Designing a nanobody against a 3-hydroxyacyl-CoA dehydrogenase family protein

Two helices and the edge of a β-sheet form the surface this nanobody covers on its target, a 3-hydroxyacyl-CoA dehydrogenase family protein from Halostagnicola sp. A-GB9-2. Every structure and outcome here is predicted, and none is measured.

Target sequence: MQITVLGAGSMGHGIAQVSAMAGHDVVLRDINSEFVEDGLEGIRDNLQGGVDRDKVTETEMADTLARIEGTTDLEAAVEDADLVVEAVPEDMDLKQEVFADVEAAAGEETVIASNTSSL

Starting nanobody: QVQLQESGGGLVMTGGSLRLSCAVSGRTSGIHSFAWFRQAPGKEREFVSGMQRILRVSYSADSVKDRFTISRDKTKNTVYLQMNSLKPEDTAVYYCAAADSLGARGLKKLEKYGYWGQGTQVTVSS

Here is the predicted structure of the unmutated complex.
């Protein structure tokens, strides 16, 4: 399935990594391309660490990375998603704005989840 | 706009080597994915080798694995394809391609790439 993670910080790129390792197609999105790039590099470095410790094969790392896409375009990120996971900073106004934008752009069958219980 | 210009093609004997170059110019910020494709007469354009700068990965088609290597010199904004141990079946027009995507999904697919060069002919004789 296609999983979109909103927020490329440590929590967000971690979710993206484990989702891609499980065989899902992943889109990692943030508002700034540098944040997305940092998150993608974090995933690559974590997987390399797993290879160095014989926990992940080189082939598994390559296949995992091939499932991951990054973008700053919210609509493009969510329009074909089966699941959208919100992992933006803890700011109620920001989270509410993100949920509204996702609801407007996502398909009717898309599941939308938050990585926080306070909403 | 991004422009791609291939060079380095030509006639080479079986077992020989060539290095193709792809000069990348224009508005190149945001371009992180590069690939080489090839098309032999009467055949579909096929993936040869590709790379993604952010994830620092590269992939090659099985038919050229261990013989062809993609690389990039960012100071010259140039992408290369080093082709060793050439065979007559490698005869084709070779195309450089680029995409403004941040990840590696679809790196082997034609549809990922929005920017293409004009192609350079490689002919491998027996």
């Amino acid at each position: 399935m296609q999983i979109t993670v909103l927020g490329a910080g440590s929590m967000g790129h971690g979710i993206a990594q484990v989702s891609a390792m499980a065989g899902h197609d992943v889109v990692l999105r943030d508002i700034n391309s540098e944040f997305v790039e940092d998150g993608l590099e974090g995933i690559r470095d974590n997987l390399q660490g797993g290879v160095d410790r014989d926990k992940v094969t080189e082939t598994e790392m390559a296949d995992t990375l091939a499932r991951i896409e990054g973008t700053t375009d919210l609509e493009a990120a969510v329009e074909d998603a089966d699941l959208v996971v919100e992992a933006v900073p803890e700011d109620m106004d920001l989270k509410q704005e993100v949920f509204a934008d996702v609801e407007a752009a996502a398909g009717e069958e898309t599941v939308i989840a938050s990585n926080t219980s306070s909403l | 706009q991004v422009q791609l210009q291939e060079s380095g093609g030509g006639l080479v004997m079986t077992g020989g080597s060539l290095r193709l170059s792809c000069a990348v110019s224009g508005r190149t910020s945001g371009i992180h994915s590069f690939a080489w494709f090839r098309q032999a007469p009467g055949k579909e354009r096929e993936f040869v080798s590709g790379m993604q700068r952010i994830l620092r990965v590269s992939y090659s088609a099985d038919s050229v694995k261990d013989r062809f290597t993609i690389s990039r010199d960012k100071t010259k904004n140039t992408v290369y394809l080093q082709m060793n141990s050439l065979k007559p079946e490698d005869t084709a027009v070779y195309y450089c391609a680029a995409a403004d995507s941040l990840g590696a999904r679809g790196l082997k697919k034609l549809e990922k790439y929005g920017y293409w060069g004009q192609g350079t002919q490689v002919t491998v004789s027996s």

Numbering is sequential along each chain. Each variant is compared with its parent, the best design so far. Substituted residues belong to the binder, and the residues they touch belong to the target.

1. Leu55 in CDR2 rests against Leu40 and Leu65, while Tyr59 covers Ala62 and Ala66 and hydrogen-bonds to the Ala62 backbone. What happens with valine in place of Leu55 and glutamine in place of Tyr59? Prediction: The variant comes out behind. Valine keeps both leucine contacts but loses a backbone hydrogen bond to Arg44, and glutamine only grazes Ala66. Either loss could be responsible.

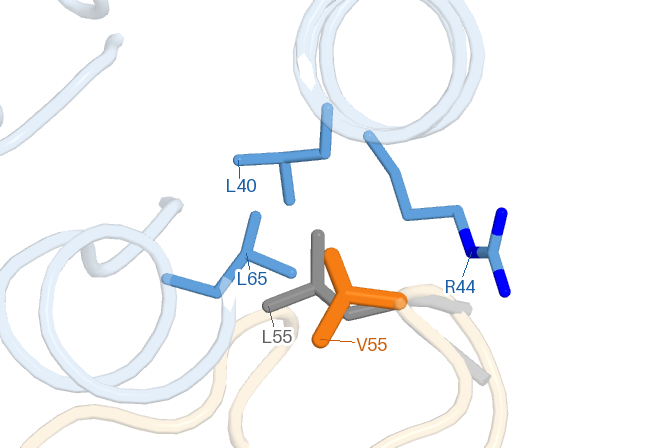
Valine (orange) in place of Leu55 (gray), with target Leu40, Arg44 and Leu65 (blue). The close-ups each come from a single predicted structure, whose polar contacts are dashed; the description keeps to bonds found in a majority of the models.

2. In CDR3, Ser101 and the backbone of Gly103 both hydrogen-bond to Glu69. How do histidine in place of Ser101 and asparagine in place of Gly103 fare? Prediction: They are predicted to impair binding. Histidine meets Leu40 and Gly70, and asparagine lies along Arg67 to Glu69. The binder shifts, perhaps to fit the added bulk, and its Arg56 and Tyr59 lose Asp45 and Ala62, respectively.

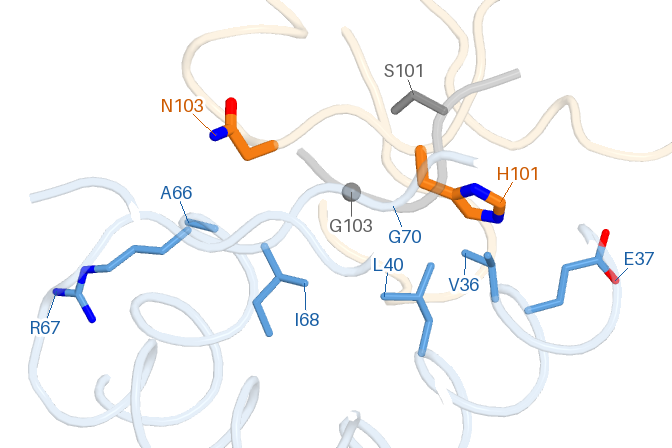
Histidine in place of Ser101 and asparagine in place of Gly103, with target Leu40, Arg67 and Gly70, the parent overlaid on the new pose.

3. Ile54 sits against Glu37 and Leu40, next to where Leu55 meets Leu40 and Leu65. What about histidine in place of Ile54 and valine in place of Leu55? Prediction: This variant falls far behind. It has no reliable modelled placement, so disrupted packing around Leu40 is only a guess.

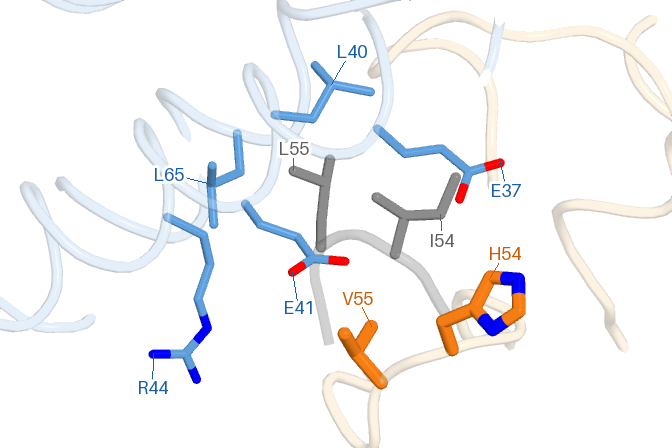
Histidine in place of Ile54 and valine in place of Leu55, overlaid on the parent's pose, with target Glu37, Leu40 and Leu65.

4. Arg56 forms a salt bridge with Asp45 but lies against the like-charged Arg44, and Gln52 has no steady partner. What follows from aspartate in place of Gln52 and glutamate in place of Arg56? Prediction: The pair is predicted to impair binding greatly. Glutamate bridges to Arg44 instead of Asp45. Despite some new bonds elsewhere, binder residues 101 to 103 lose their hydrogen bonds to Glu69, which may outweigh the local charge match.

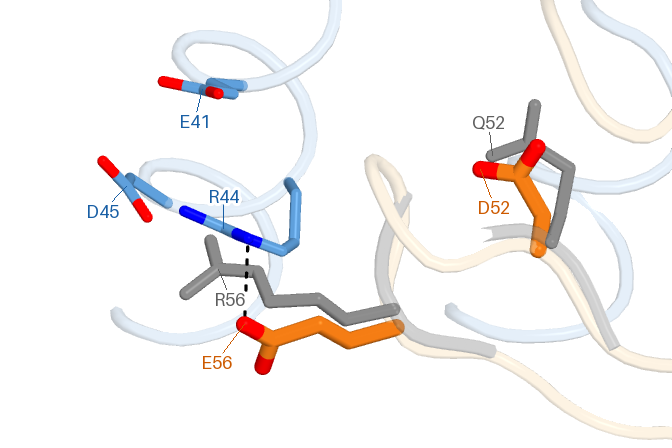
Aspartate in place of Gln52 and glutamate in place of Arg56, with target Arg44 and Asp45.

5. Leu55 touches Leu40 and Leu65, and Arg56 touches Arg44 and Asp45. How does glutamine in place of Leu55, with tyrosine in place of Arg56, compare? Prediction: It comes out far behind, with no dependable pose. A polar amide among leucines and the removal of a salt-bridging charge are both plausible costs.

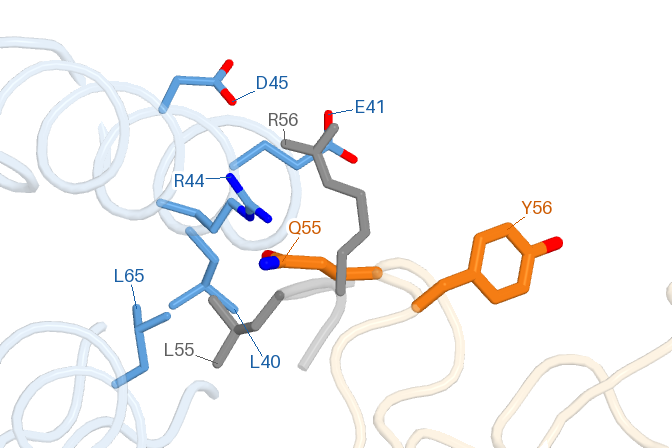
Glutamine in place of Leu55 and tyrosine in place of Arg56, overlaid on the parent's pose, with target Leu40, Arg44, Asp45 and Leu65.

6. Ile54 covers Glu37 and Leu40, while Leu102 contacts Val36, Glu69 and Gly70. What do serine in place of Ile54 and isoleucine in place of Leu102 do? Prediction: Together they are predicted to impair binding severely. Isoleucine adds contacts with target Ser33 and Leu40, but serine merely brushes the helix, and binder Val57 leaves Leu65. Lost CDR2 packing may dominate.

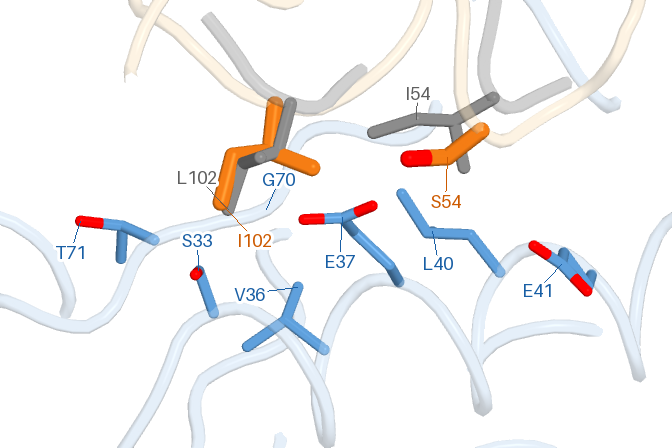
Serine in place of Ile54 and isoleucine in place of Leu102, with target Val36, Glu37, Leu40 and Gly70.

7. Tyr59 lies over Ala62 and Ala66, and Gly106 just reaches Ala66. Where do lysine in place of Tyr59 and methionine in place of Gly106 leave the design? Prediction: Far behind the parent. No trustworthy pose emerges to show whether losing the ring or enlarging the glycine matters more.

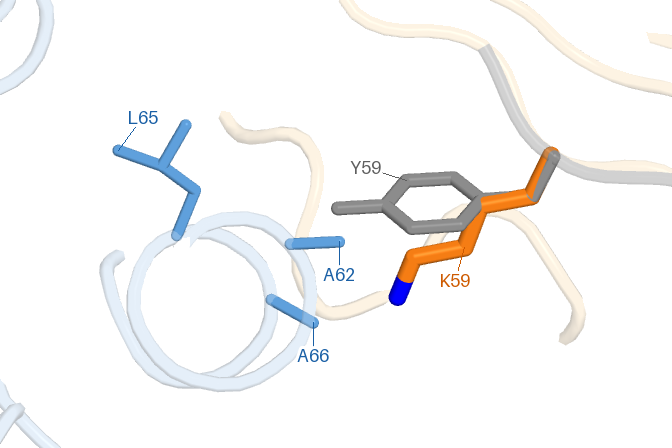
Lysine in place of Tyr59, overlaid on the parent's pose, with target Ala62, Leu65 and Ala66.

8. Ile54 meets Glu37 and Leu40, and Ser101 hydrogen-bonds to Glu69. What is the effect of valine in place of Ile54 and glycine in place of Ser101? Prediction: The substitutions are predicted to impair binding sharply. Valine keeps both partners, though perhaps less snugly. Glycine has no hydroxyl to offer Glu69 and may also loosen the loop.

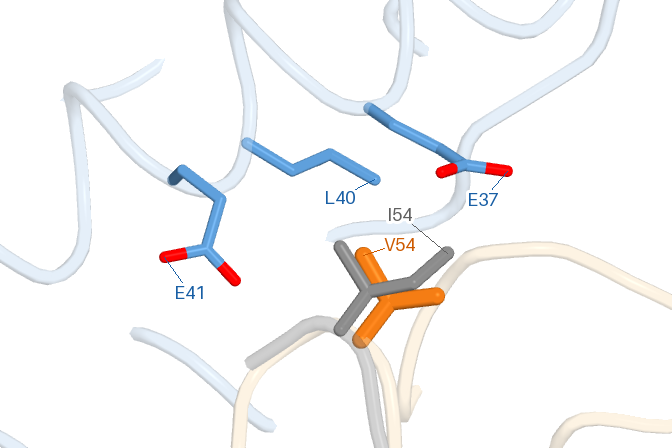
Valine in place of Ile54, with target Glu37, Leu40 and Glu41.

9. The binder's Ser33 makes no steady contact, while Leu55 leans on Leu40 and Leu65. What comes of threonine in place of Ser33 and phenylalanine in place of Leu55? Prediction: The variant comes out ahead and becomes the parent. Phenylalanine keeps the leucine's contacts and adds packing against Arg44 and Ile68, although binder Val57 loses Leu65. Threonine stays off the target, so fuller hydrophobic packing is a likely reason, but neither substitution is tested alone.

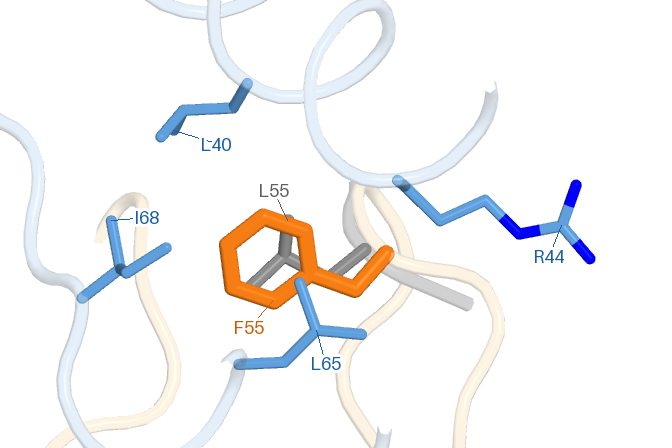
Phenylalanine in place of Leu55, with target Leu40, Arg44, Leu65 and Ile68.

10. In this parent, His32 in CDR1 hydrogen-bonds to Glu37, and Ile54 touches Glu37 and Leu40. How about tyrosine in place of His32 and valine in place of Ile54? Prediction: The result is far behind. Tyrosine keeps the bond and rests against Glu37, while valine retains only Leu40. Both variants with Val54 fare poorly, suggesting that isoleucine's extra carbon matters, though each carries another substitution.

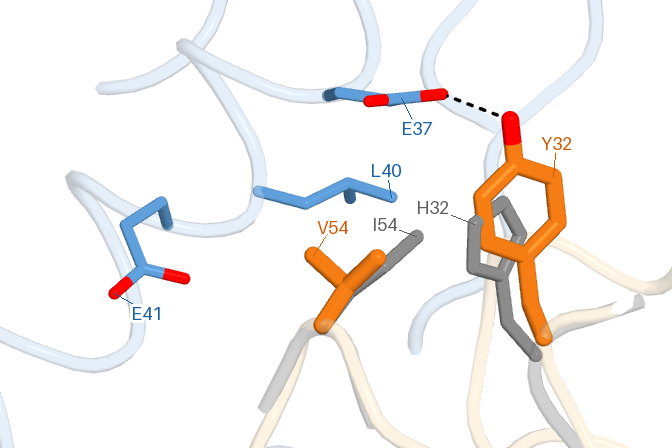
Tyrosine in place of His32 and valine in place of Ile54, with target Glu37 and Leu40.

11. Ile54 and Phe55 together cover Glu37, Leu40, Arg44, Leu65 and Ile68. What happens with asparagine in place of Ile54 and tryptophan in place of Phe55? Prediction: These are predicted to impair binding heavily, and the binder's placement is uncertain. Asparagine may be too polar for this patch, or tryptophan too large.

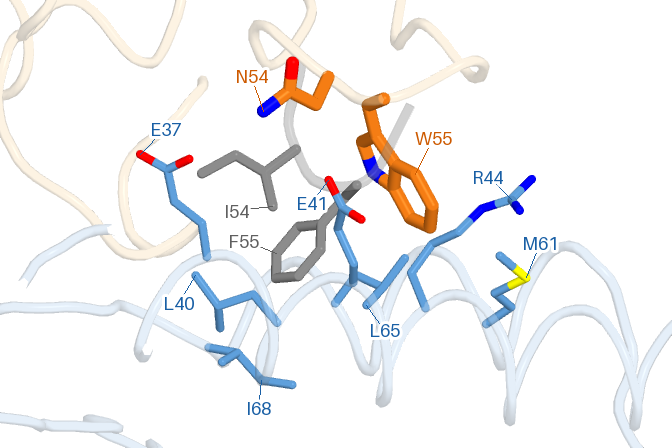
Asparagine in place of Ile54 and tryptophan in place of Phe55, overlaid on the parent's pose, with target Glu37, Leu40, Leu65 and Ile68.

12. Tyr59 contacts Ala62 and Ala66, and Lys112 forms a salt bridge with Glu69. How do methionine in place of Tyr59 and tyrosine in place of Lys112 compare? Prediction: The variant lands far behind. Methionine only skims Ala62, and the new tyrosine finds no steady partner. The lost ring packing, hydrogen bond and charge pair could all contribute.

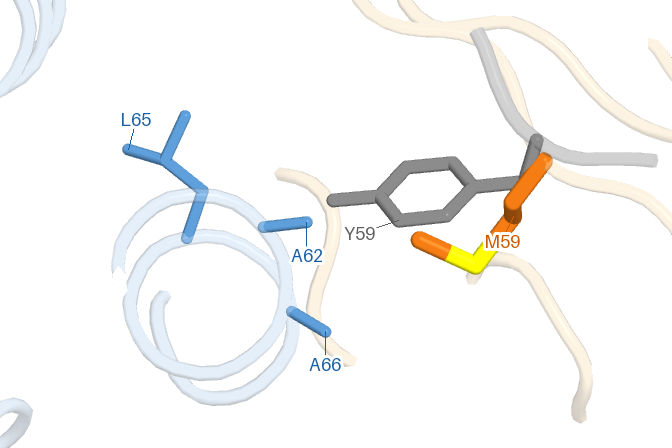
Methionine in place of Tyr59, with target Ala62, Leu65 and Ala66.

13. Neither Arg53 in CDR2 nor Leu110 in CDR3 steadily touches the target. What follows from glutamate in place of Arg53 and proline in place of Leu110? Prediction: They are predicted to improve binding, and both pass into the new parent. Neither gains a partner, so contacts do not explain the result. Altered charge or a stiffer loop might.

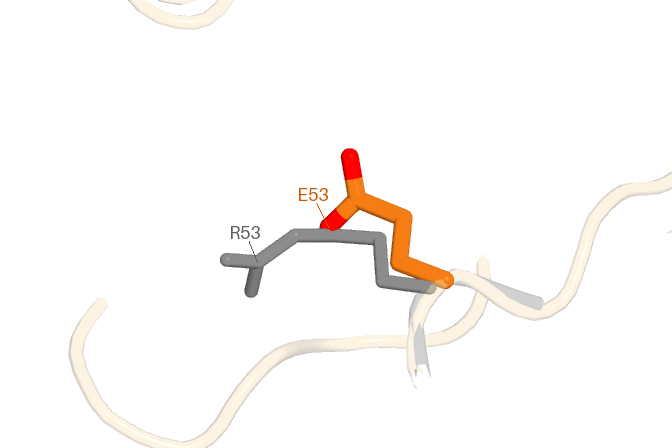
Glutamate in place of Arg53, with no target residue near enough to draw.

14. Phe34 in CDR1 and Asp100 in CDR3 also lack steady partners. What do tyrosine in place of Phe34 and glutamate in place of Asp100 do? Prediction: This variant comes out behind. Glutamate hydrogen-bonds to Thr71 and Thr72, and CDR3 gains backbone bonds in a shifted pose. However, binder Arg56 loses Asp45 and Tyr59 loses Ala62, as in variant 2, which appears to be a poor trade.

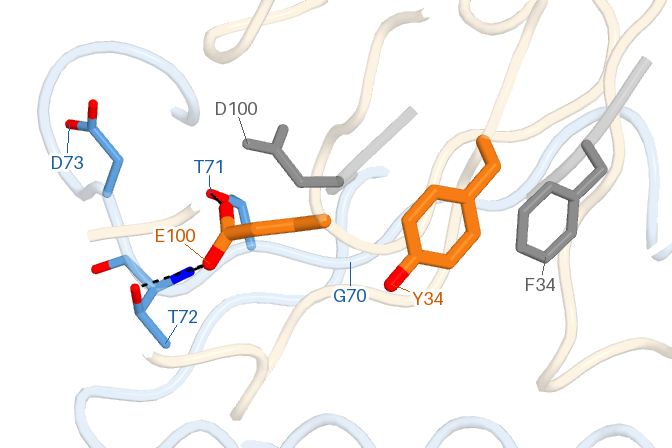
Tyrosine in place of Phe34 and glutamate in place of Asp100, with target Gly70, Thr71 and Thr72.

15. Like Asp100, Leu107 in CDR3 makes no lasting contact. What about glutamate in place of Asp100 with isoleucine in place of Leu107? Prediction: The variant comes out about level, and the parent stays. Neither new residue engages the target, suggesting that Glu100 alone does not force the shift in variant 14.

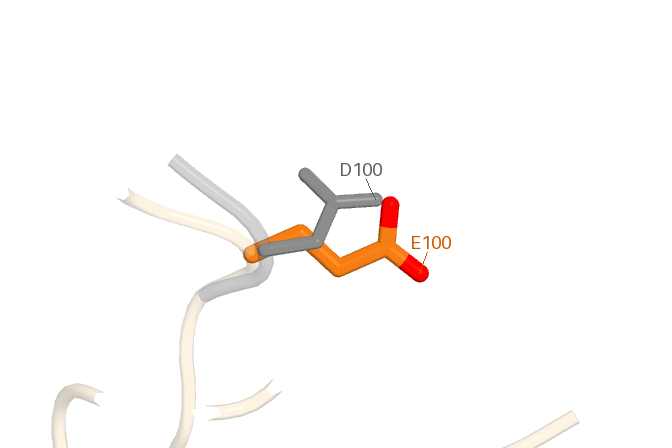
Glutamate in place of Asp100, with no target residue near enough to draw.

16. Leu102 now lies against target Ser33, Val36, Glu37 and Gly70, and Ala104 pairs backbones with Ile68. How do valine in place of Leu102 and isoleucine in place of Ala104 fare? Prediction: They are predicted to impair binding greatly. Valine touches only Leu40, isoleucine meets Leu65 and Ala66, and both positions lose their backbone bonds. CDR2 also loses bonds to Arg44, Asp45 and Ala62. These β-branched side chains may together unseat the loop from the strand.

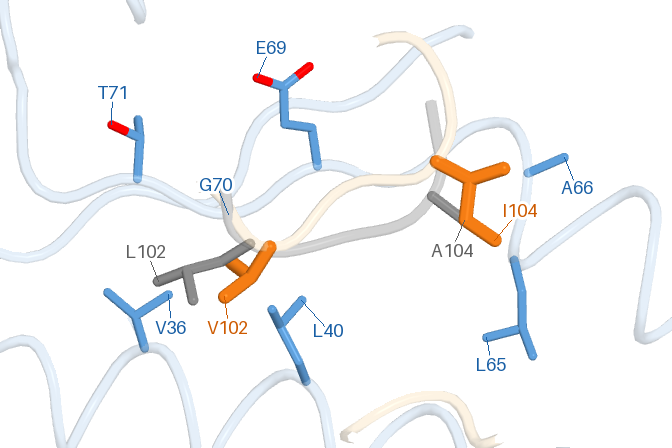
Valine in place of Leu102 and isoleucine in place of Ala104, with target Val36, Leu40, Leu65 and Ala66.

The best design overall is variant 13, which comes out ahead of the start in the prediction and has a confidently modelled interface. It carries Thr33, Glu53, Phe55 and Pro110.

Final nanobody: QVQLQESGGGLVMTGGSLRLSCAVSGRTSGIHTFAWFRQAPGKEREFVSGMQEIFRVSYSADSVKDRFTISRDKTKNTVYLQMNSLKPEDTAVYYCAAADSLGARGLKKPEKYGYWGQGTQVTVSS

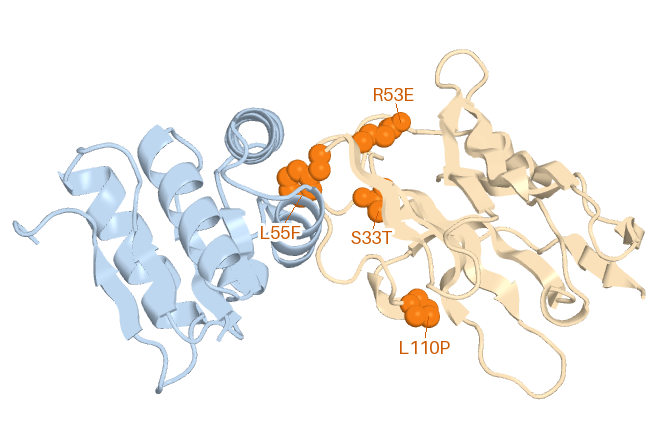
The final complex, with the target pale blue, the binder pale orange and side chains that differ from the start as orange spheres.

For this target, the predictions favor hydrophobic CDR2 side chains around target Leu40, Leu65 and Ile68: isoleucine at binder position 54 and phenylalanine at 55. Around them, the favored binder keeps His32 for hydrogen bonding to Glu37, Arg56 for pairing with Asp45, and the Tyr59 ring over Ala62 and Ala66. In CDR3, Leu102, a small Ala104 and Arg105 make backbone bonds along target Ile68 to Gly70, while the Ser101 hydroxyl and Lys112 charge hold target Glu69.

The predictions disfavor variants with smaller or polar residues at binder positions 54 and 55, those that replace Tyr59, and those that gain contacts by giving up established ones. Because every variant pairs its substitutions, these preferences for individual positions remain inferences.